# Designing a nanobody against a MoaD/ThiS family protein

The target was a MoaD/ThiS family protein from Pseudomonadota, a relative of the small, ubiquitin-like sulfur carriers.

Target sequence: MVSVTFISTFRPALGGADALEIEAKTLRELMRKLVKKYPRLQKHIDEGIALAVDGEIYRDNWDVEIPDGSEVYLMPRIQGG

Starting nanobody (VHH): QVQLAETGGGLVQPGGARTLSCAASESISSFYILGWYRQAPGKPRELVAEILDNYRAFYGDSLKGRFTISRDNAANTVNLQMNNLAPEDTALYYCNAIRFAKGGRYDYWGQGTQVTVSS

Predicted structure:
Amino acid sequence: MVSVTFISTFRPALGGADALEIEAKTLRELMRKLVKKYPRLQKHIDEGIALAVDGEIYRDNWDVEIPDGSEVYLMPRIQGG
Amino acid sequence: QVQLAETGGGLVQPGGARTLSCAASESISSFYILGWYRQAPGKPRELVAEILDNYRAFYGDSLKGRFTISRDNAANTVNLQMNNLAPEDTALYYCNAIRFAKGGRYDYWGQGTQVTVSS
Repeated sequence: MVSVTFISTFRPALGGADALEIEAKTLRELMRKLVKKYPRLQKHIDEGIALAVDGEIYRDNWDVEIPDGSEVYLMPRIQGG
Repeated sequence: QVQLAETGGGLVQPGGARTLSCAASESISSFYILGWYRQAPGKPRELVAEILDNYRAFYGDSLKGRFTISRDNAANTVNLQMNNLAPEDTALYYCNAIRFAKGGRYDYWGQGTQVTVSS
């Protein structure tokens, strides 16, 4: 199980939810399941997201494995500029 | 130990303006997300504004475009410019910062500064 929380600006896409638990082994699988449950998240993903897994930020490597019991935080992607 | 200090609160007449400032004890570039929240008596805390380290800003729905968040790297502050204030804006305003590091997400909060709009 992975605990997922979101930046406040994504809450409208979640119907007001701000946290959930979900089973996923990779960030790619996690993102796929999240969009299936909350289709409005797709636009945020298209605009660019980052995921923090236990405090380590990932922007491109979606095939990284997620340890069981990890915390994942979704937020808009930040590029320098 | 991260410390956030809000200033700029006080009594304001309806239609007035006020700028809140939040000073950080560390460089504000060390935080992924900086923000302002507010809490009126008897209400839950609500998002006012967030700003990312690339200056993208996001605002709570209830603000009607009257508020602007900005960051000032030279002064090491994050600021909230509030215009056309109304009694519904009366609240305790909190600075918030989020850092990601070993061990997870770290959230830091200031003690708050009161803004009171006379009715």

The target's site spanned a short helix (Ser8, Thr9), strands bearing Ala52, Ile57, Glu71, Tyr73, Met75 and Pro76, a loop at Asp54 and Gly55, and the tail from Arg77 onward. Both chains are numbered sequentially, without an antibody numbering scheme.

All structures and effects on binding were computed, and none has been tested experimentally. Each design was compared with the reference, meaning the best design up to that point, initially the starting nanobody.

## 1. Y32L

Y32L, in CDR1, made binding much more likely by the model, and this design became the reference. The starting nanobody had no reliable placement on the target, whereas Leu32 now rested against the target's Ile57 and Ile78. Such hydrophobic contact plausibly helped, though it did not reveal why tyrosine had fared worse.

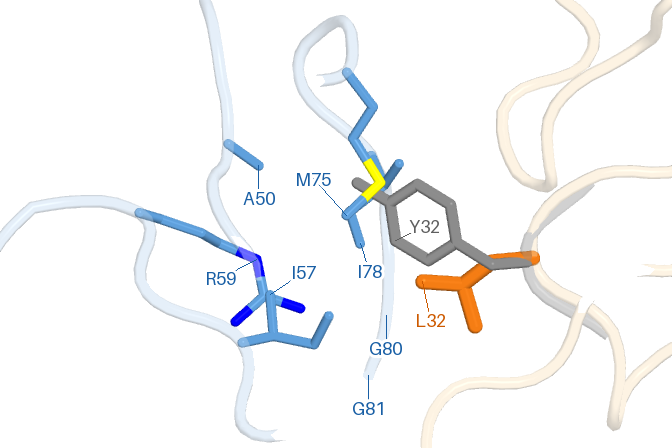
Y32L near the target's Ile57, Met75 and Ile78, with the old side chain gray, the new one orange and target residues blue. Throughout, dashed lines are the polar contacts of just the one model drawn; the text goes by what most predictions agree on, which may be fewer bonds.

## 2. R105N

With R105N, in CDR3, the model judged binding far less likely, so the reference stood. Arg105 had formed a salt bridge with the target's Glu71 and lain against its Tyr73. The variant could not be placed with confidence, perhaps because this reference relied on a charge pair that short, neutral asparagine could not supply.

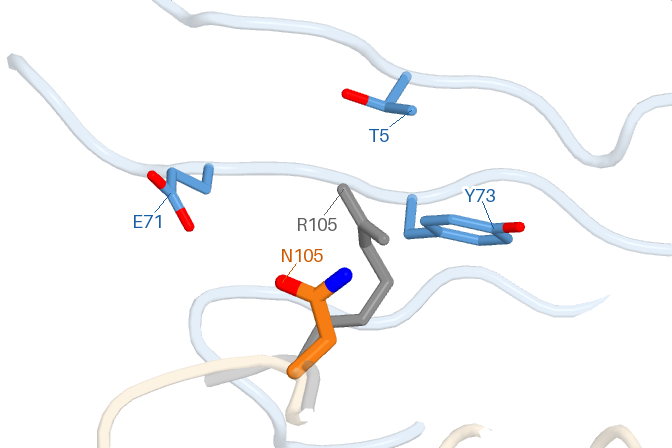
R105N beside the target's Glu71 and Tyr73.

## 3. G104S

The CDR3 substitution G104S sharply lowered the modeled likelihood of binding and was discarded. Gly104 had made a backbone-to-backbone hydrogen bond with the target's Asp54, and with serine no dependable complex emerged. Glycine may have allowed a close approach or a backbone shape that side chains hinder.

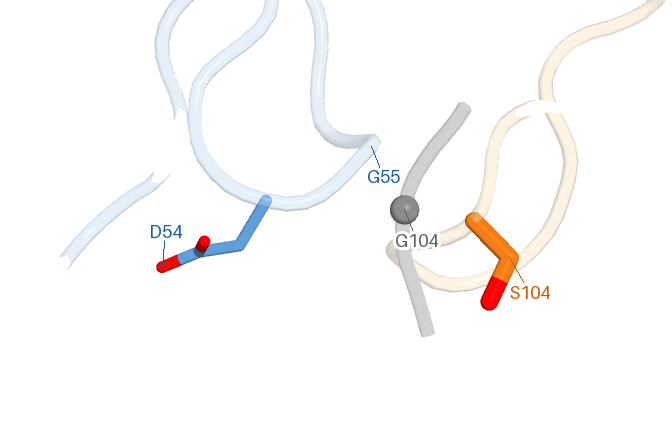
G104S near the target's Asp54 and Gly55.

## 4. L32Y/D53L

L32Y/D53L, spanning CDR1 and CDR2, was more likely to bind by the model, and both substitutions were kept. The restored Tyr32 retained leucine's contacts with the target's Ile57 and Ile78, reached Met75, and hydrogen-bonded to the backbone of Pro76 and Ile78.

Asp53 had touched the target's Gln79 and bonded to the backbone of Gln79 and Gly80; Leu53 instead leaned on Ile78. The binder's Asn54 lost its bond to the Arg77 backbone. This design differed from the start only by D53L, suggesting that tyrosine's value depended on position 53.

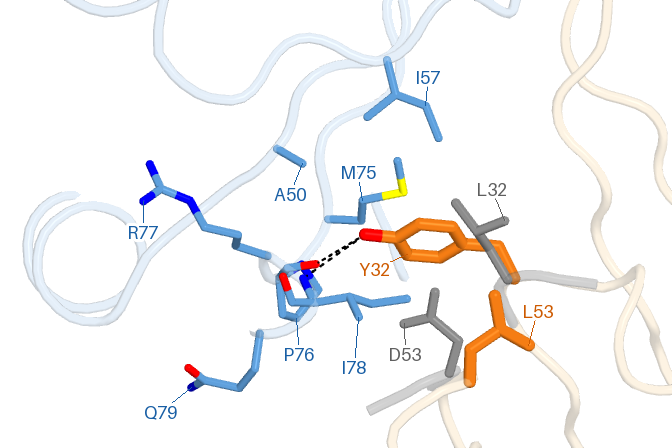
L32Y/D53L with the target's Ile57, Met75, Pro76, Ile78 and Gln79.

## 5. R105N

On the new reference, R105N in CDR3 left the nanobody less likely to bind in the model and was not retained. Arg105 had lain against the target's Tyr73, now without a salt bridge. Asn105 instead hydrogen-bonded to the backbone of Gly55 and Glu71, while the binder's Ile98 reached Tyr73 and its Glu50 bonded to the Ser8 backbone. These gains did not explain the decline.

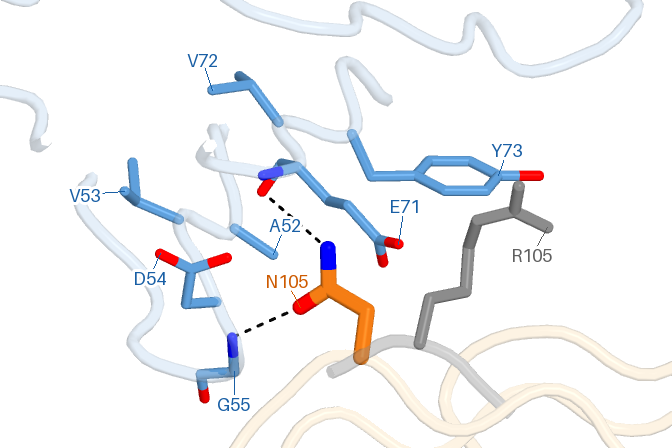
R105N among the target's Asp54, Gly55, Glu71 and Tyr73.

## 6. E50K

Predicted binding became much less likely with E50K in CDR2, and Glu50 stayed. The glutamate had touched the target's Ile7 and hydrogen-bonded to the Thr9 backbone; the lysine variant had no convincing position. A carboxylate can accept a bond from a backbone NH and lysine's amine cannot, which may account for the loss.

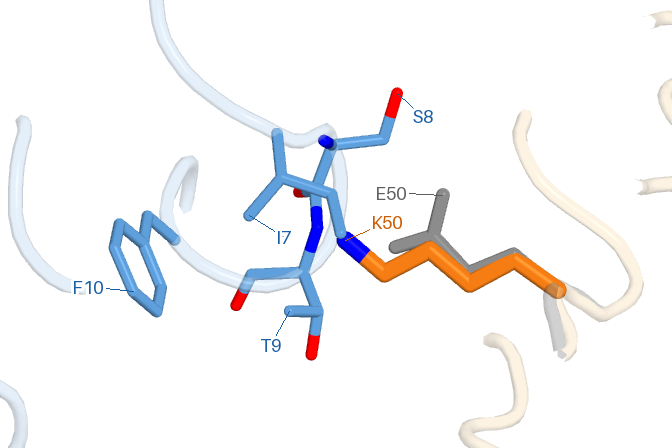
E50K laid onto the earlier design's pose, near the target's Ile7, Ser8 and Thr9.

## 7. N54D

N54D, in CDR2, raised the modeled likelihood of binding and joined the reference. Like asparagine, Asp54 touched the target's Ile78, but it added a hydrogen bond to the Gln79 backbone. The binder's Arg56 also gained one to the Arg77 backbone. The charged carboxylate, a stronger acceptor than an amide, probably helped secure the target's tail.

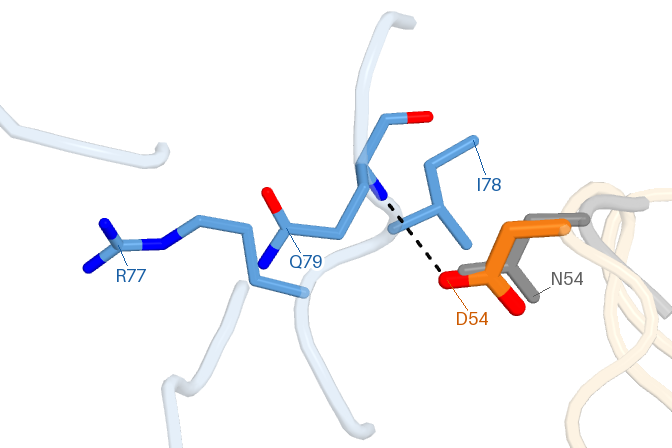
N54D beside the target's Arg77, Ile78 and Gln79.

## 8. E50I/F100M

The model rated E50I/F100M, in CDR2 and CDR3, far less likely to bind, and neither substitution was kept. No credible complex remained. Isoleucine could not reproduce Glu50's bond to the target's Thr9 backbone. Flexible methionine replaced the flat ring of Phe100, which had covered the target's Ala52, Gly55, Ile57, Tyr73 and Met75. Either change could have been responsible.

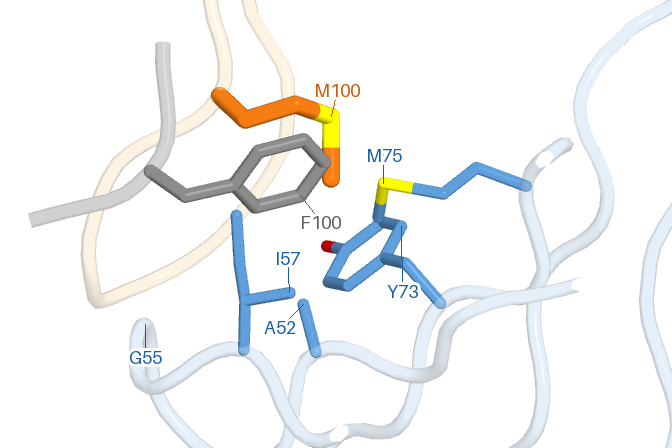
F100M near the target's Ala52, Gly55, Ile57, Tyr73 and Met75.

## 9. D54F/G104T

D54F/G104T, in CDR2 and CDR3, was much less likely to bind by the model and was dropped. The nanobody's placement became uncertain. Phenylalanine lacked the carboxylate with which the binder's Asp54 had bonded to the target's Gln79 backbone, while threonine added branching where Gly104 had met the target's own Asp54. Their effects could not be separated.

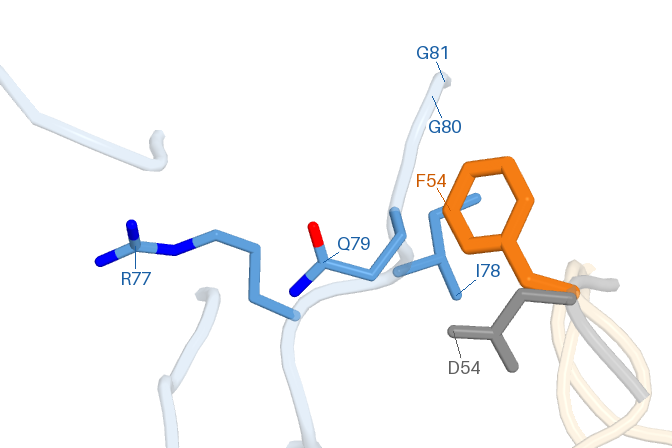
D54F laid onto the earlier design's pose, along the target's tail from Arg77 to Gly81.

## 10. D54L

D54L, in CDR2, greatly reduced the predicted chance of binding, so aspartate remained. Leu54 touched the target's Gln79 but lost the backbone bond there and the contact with Ile78. The binder's Tyr32 also lost its bonds to Pro76 and Ile78, suggesting that a polar anchor at position 54 helped align the tail for other residues.

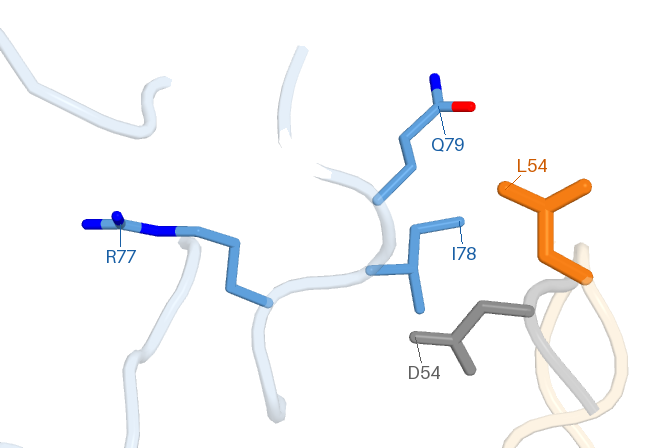
D54L beside the target's Arg77, Ile78 and Gln79.

## 11. Y55H/R105N

With Y55H/R105N, in CDR2 and CDR3, the model found binding more likely, and both substitutions entered the reference. Neither Tyr55 nor His55 touched the target consistently. Asn105 exchanged arginine's Tyr73 contact for one with the target's Asp54 and bonded to the backbone of Gly55 and Glu71. The binder's Ile98 reached Tyr73, and its Ile33 left Met75.

R105N had made similar bonds in design 5 yet lowered the prediction. His55, the intervening N54D, or both may have changed its effect, but the contacts did not show how.

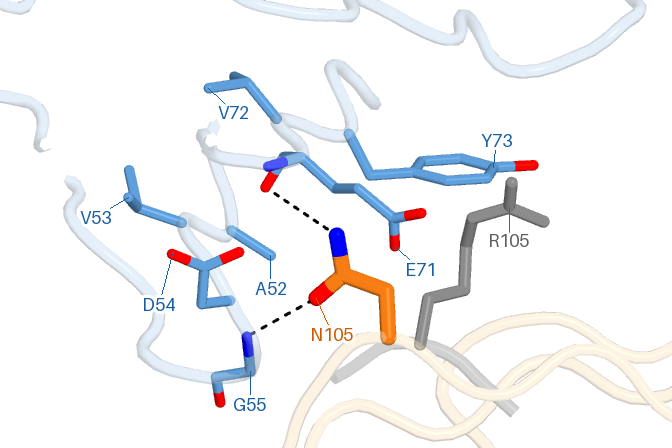
R105N with the target's Asp54, Gly55, Glu71 and Tyr73.

## 12. Y32E

The CDR1 substitution Y32E made binding far less likely in the model and was rejected. Glu32 still touched the target's Ile57 and Ile78, but lost tyrosine's Met75 contact and its bonds to the Pro76 and Ile78 backbone. Although the binder's Ile33 regained Met75, placing a charge in this hydrophobic patch was probably costly.

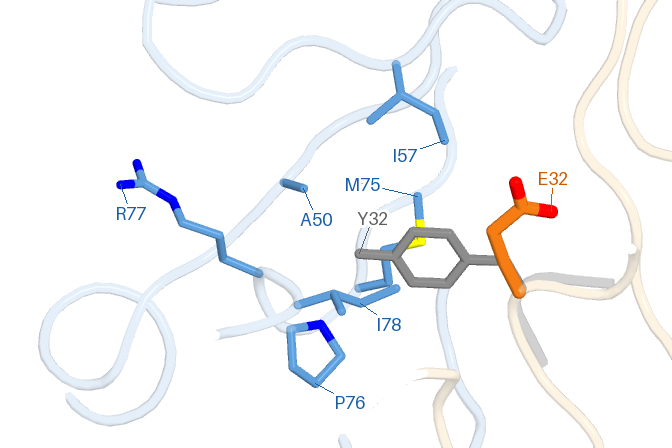
Y32E near the target's Ile57, Met75, Pro76 and Ile78.

## 13. Y32P

For Y32P, in CDR1, the modeled likelihood of binding fell steeply, leaving the reference unchanged. Of tyrosine's partners on the target, Pro32 only grazed Ile78. The binder's Leu53 lost Ile78, while its Ile33 picked up Met75. Proline was presumably too short to fill the patch and may also have bent the loop.

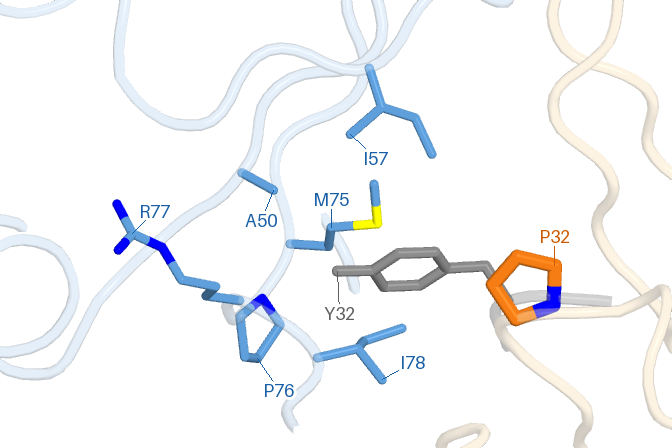
Y32P with the target's Ile57, Met75, Pro76 and Ile78.

## 14. R56E

R56E, in CDR2, was less likely to bind according to the model, and arginine was retained. Arg56 had hydrogen-bonded to the target's Arg77 backbone, whereas Glu56 merely brushed Gln79. Arginine can donate a bond to a backbone carbonyl and glutamate cannot, a plausible reason for the decline.

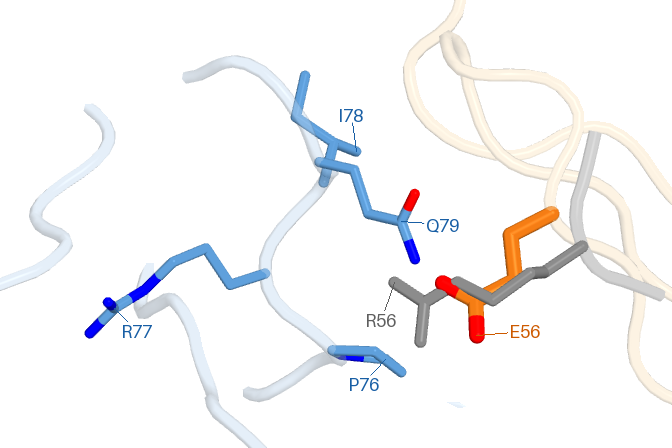
R56E near the target's Arg77, Ile78 and Gln79.

## 15. E50Q/G103S

Binding was predicted to be much less likely with E50Q/G103S, in CDR2 and CDR3, and both were set aside. Gln50 kept glutamate's contact with the target's Ile7 but lost Ser8 and the Thr9 backbone bond. Ser103, like glycine, only skimmed the target's Asp54. The contacts pointed toward the missing carboxylate, though serine could also have strained CDR3.

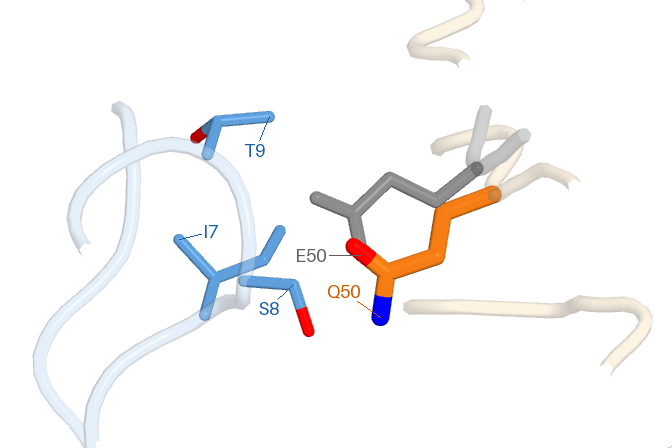
E50Q beside the target's Ile7, Ser8 and Thr9.

## 16. D54N

By the model, D54N in CDR2 made the nanobody far less likely to bind, so it was not adopted. Asn54 still touched the target's Ile78 but lost the Gln79 backbone bond. The binder's Glu50 and Arg56 also lost their bonds to Thr9 and Arg77. Since the two side chains are similar in size, this supported a role for the carboxylate itself.

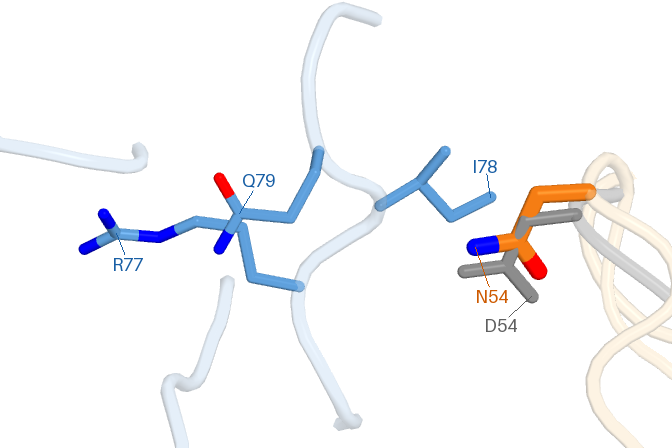
D54N with the target's Arg77, Ile78 and Gln79.

## 17. R56V/G103F

R56V/G103F, in CDR2 and CDR3, cut the modeled chance of binding sharply and was not kept. The model found no trustworthy arrangement. Valine could not replace Arg56's bond to the target's Arg77 backbone, and phenylalanine added bulk where Gly103 had just grazed the target's Asp54. Either might have disrupted the fit.

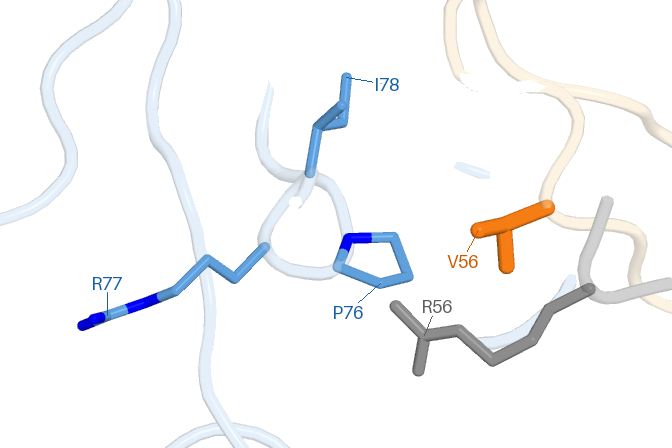
R56V near the target's Pro76, Arg77 and Ile78.

## What the predictions favor

The best design overall was design 11, carrying D53L/N54D/Y55H/R105N relative to the start. It was far more likely to bind than the starting nanobody by the model, and its predicted interface was confident.

Final sequence: QVQLAETGGGLVQPGGARTLSCAASESISSFYILGWYRQAPGKPRELVAEILLDHRAFYGDSLKGRFTISRDNAANTVNLQMNNLAPEDTALYYCNAIRFAKGGNYDYWGQGTQVTVSS

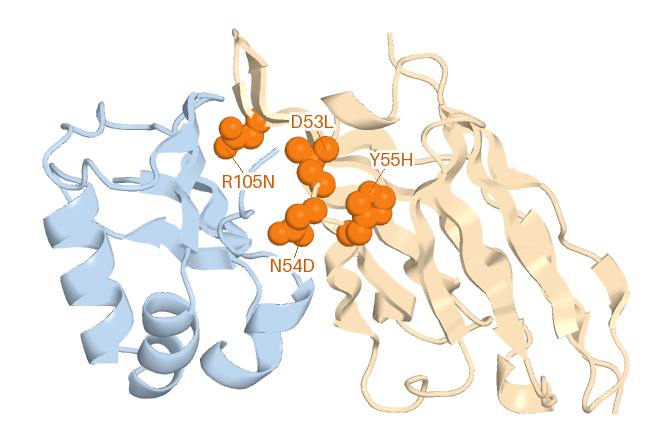
The final complex, with the target pale blue, the binder pale orange and side chains differing from the start as orange spheres.

The predictions favored covering the target's hydrophobic surface with large nonpolar or aromatic side chains. The binder's Tyr32 and Phe100 shared Ile57 and Met75, Leu52 and Leu53 met Ile78, Phe58 met Pro76, and Ile33 and Ile98 met Tyr73. Of these, only positions 32 and 53 were tested in isolation or by direct comparison.

Around that core, the model favored hydrogen bonds to the target's backbone: carboxylates at binder positions 50 and 54 for Thr9 and Gln79, arginine at 56 for Arg77, and tyrosine at 32 for Pro76 and Ile78. Framework residues Tyr37 and Leu47 also engaged the target's Ser8. Asn105, bonded to Gly55 and Glu71, was favored only in the design that also carried Asp54 and His55.

The predictions argued against glutamate or proline at binder position 32, charge reversal at 50 or 56, neutral replacements for Asp54, and a side chain at 104. Keeping Phe100 and Gly103 also seemed prudent, though both were changed only alongside other substitutions.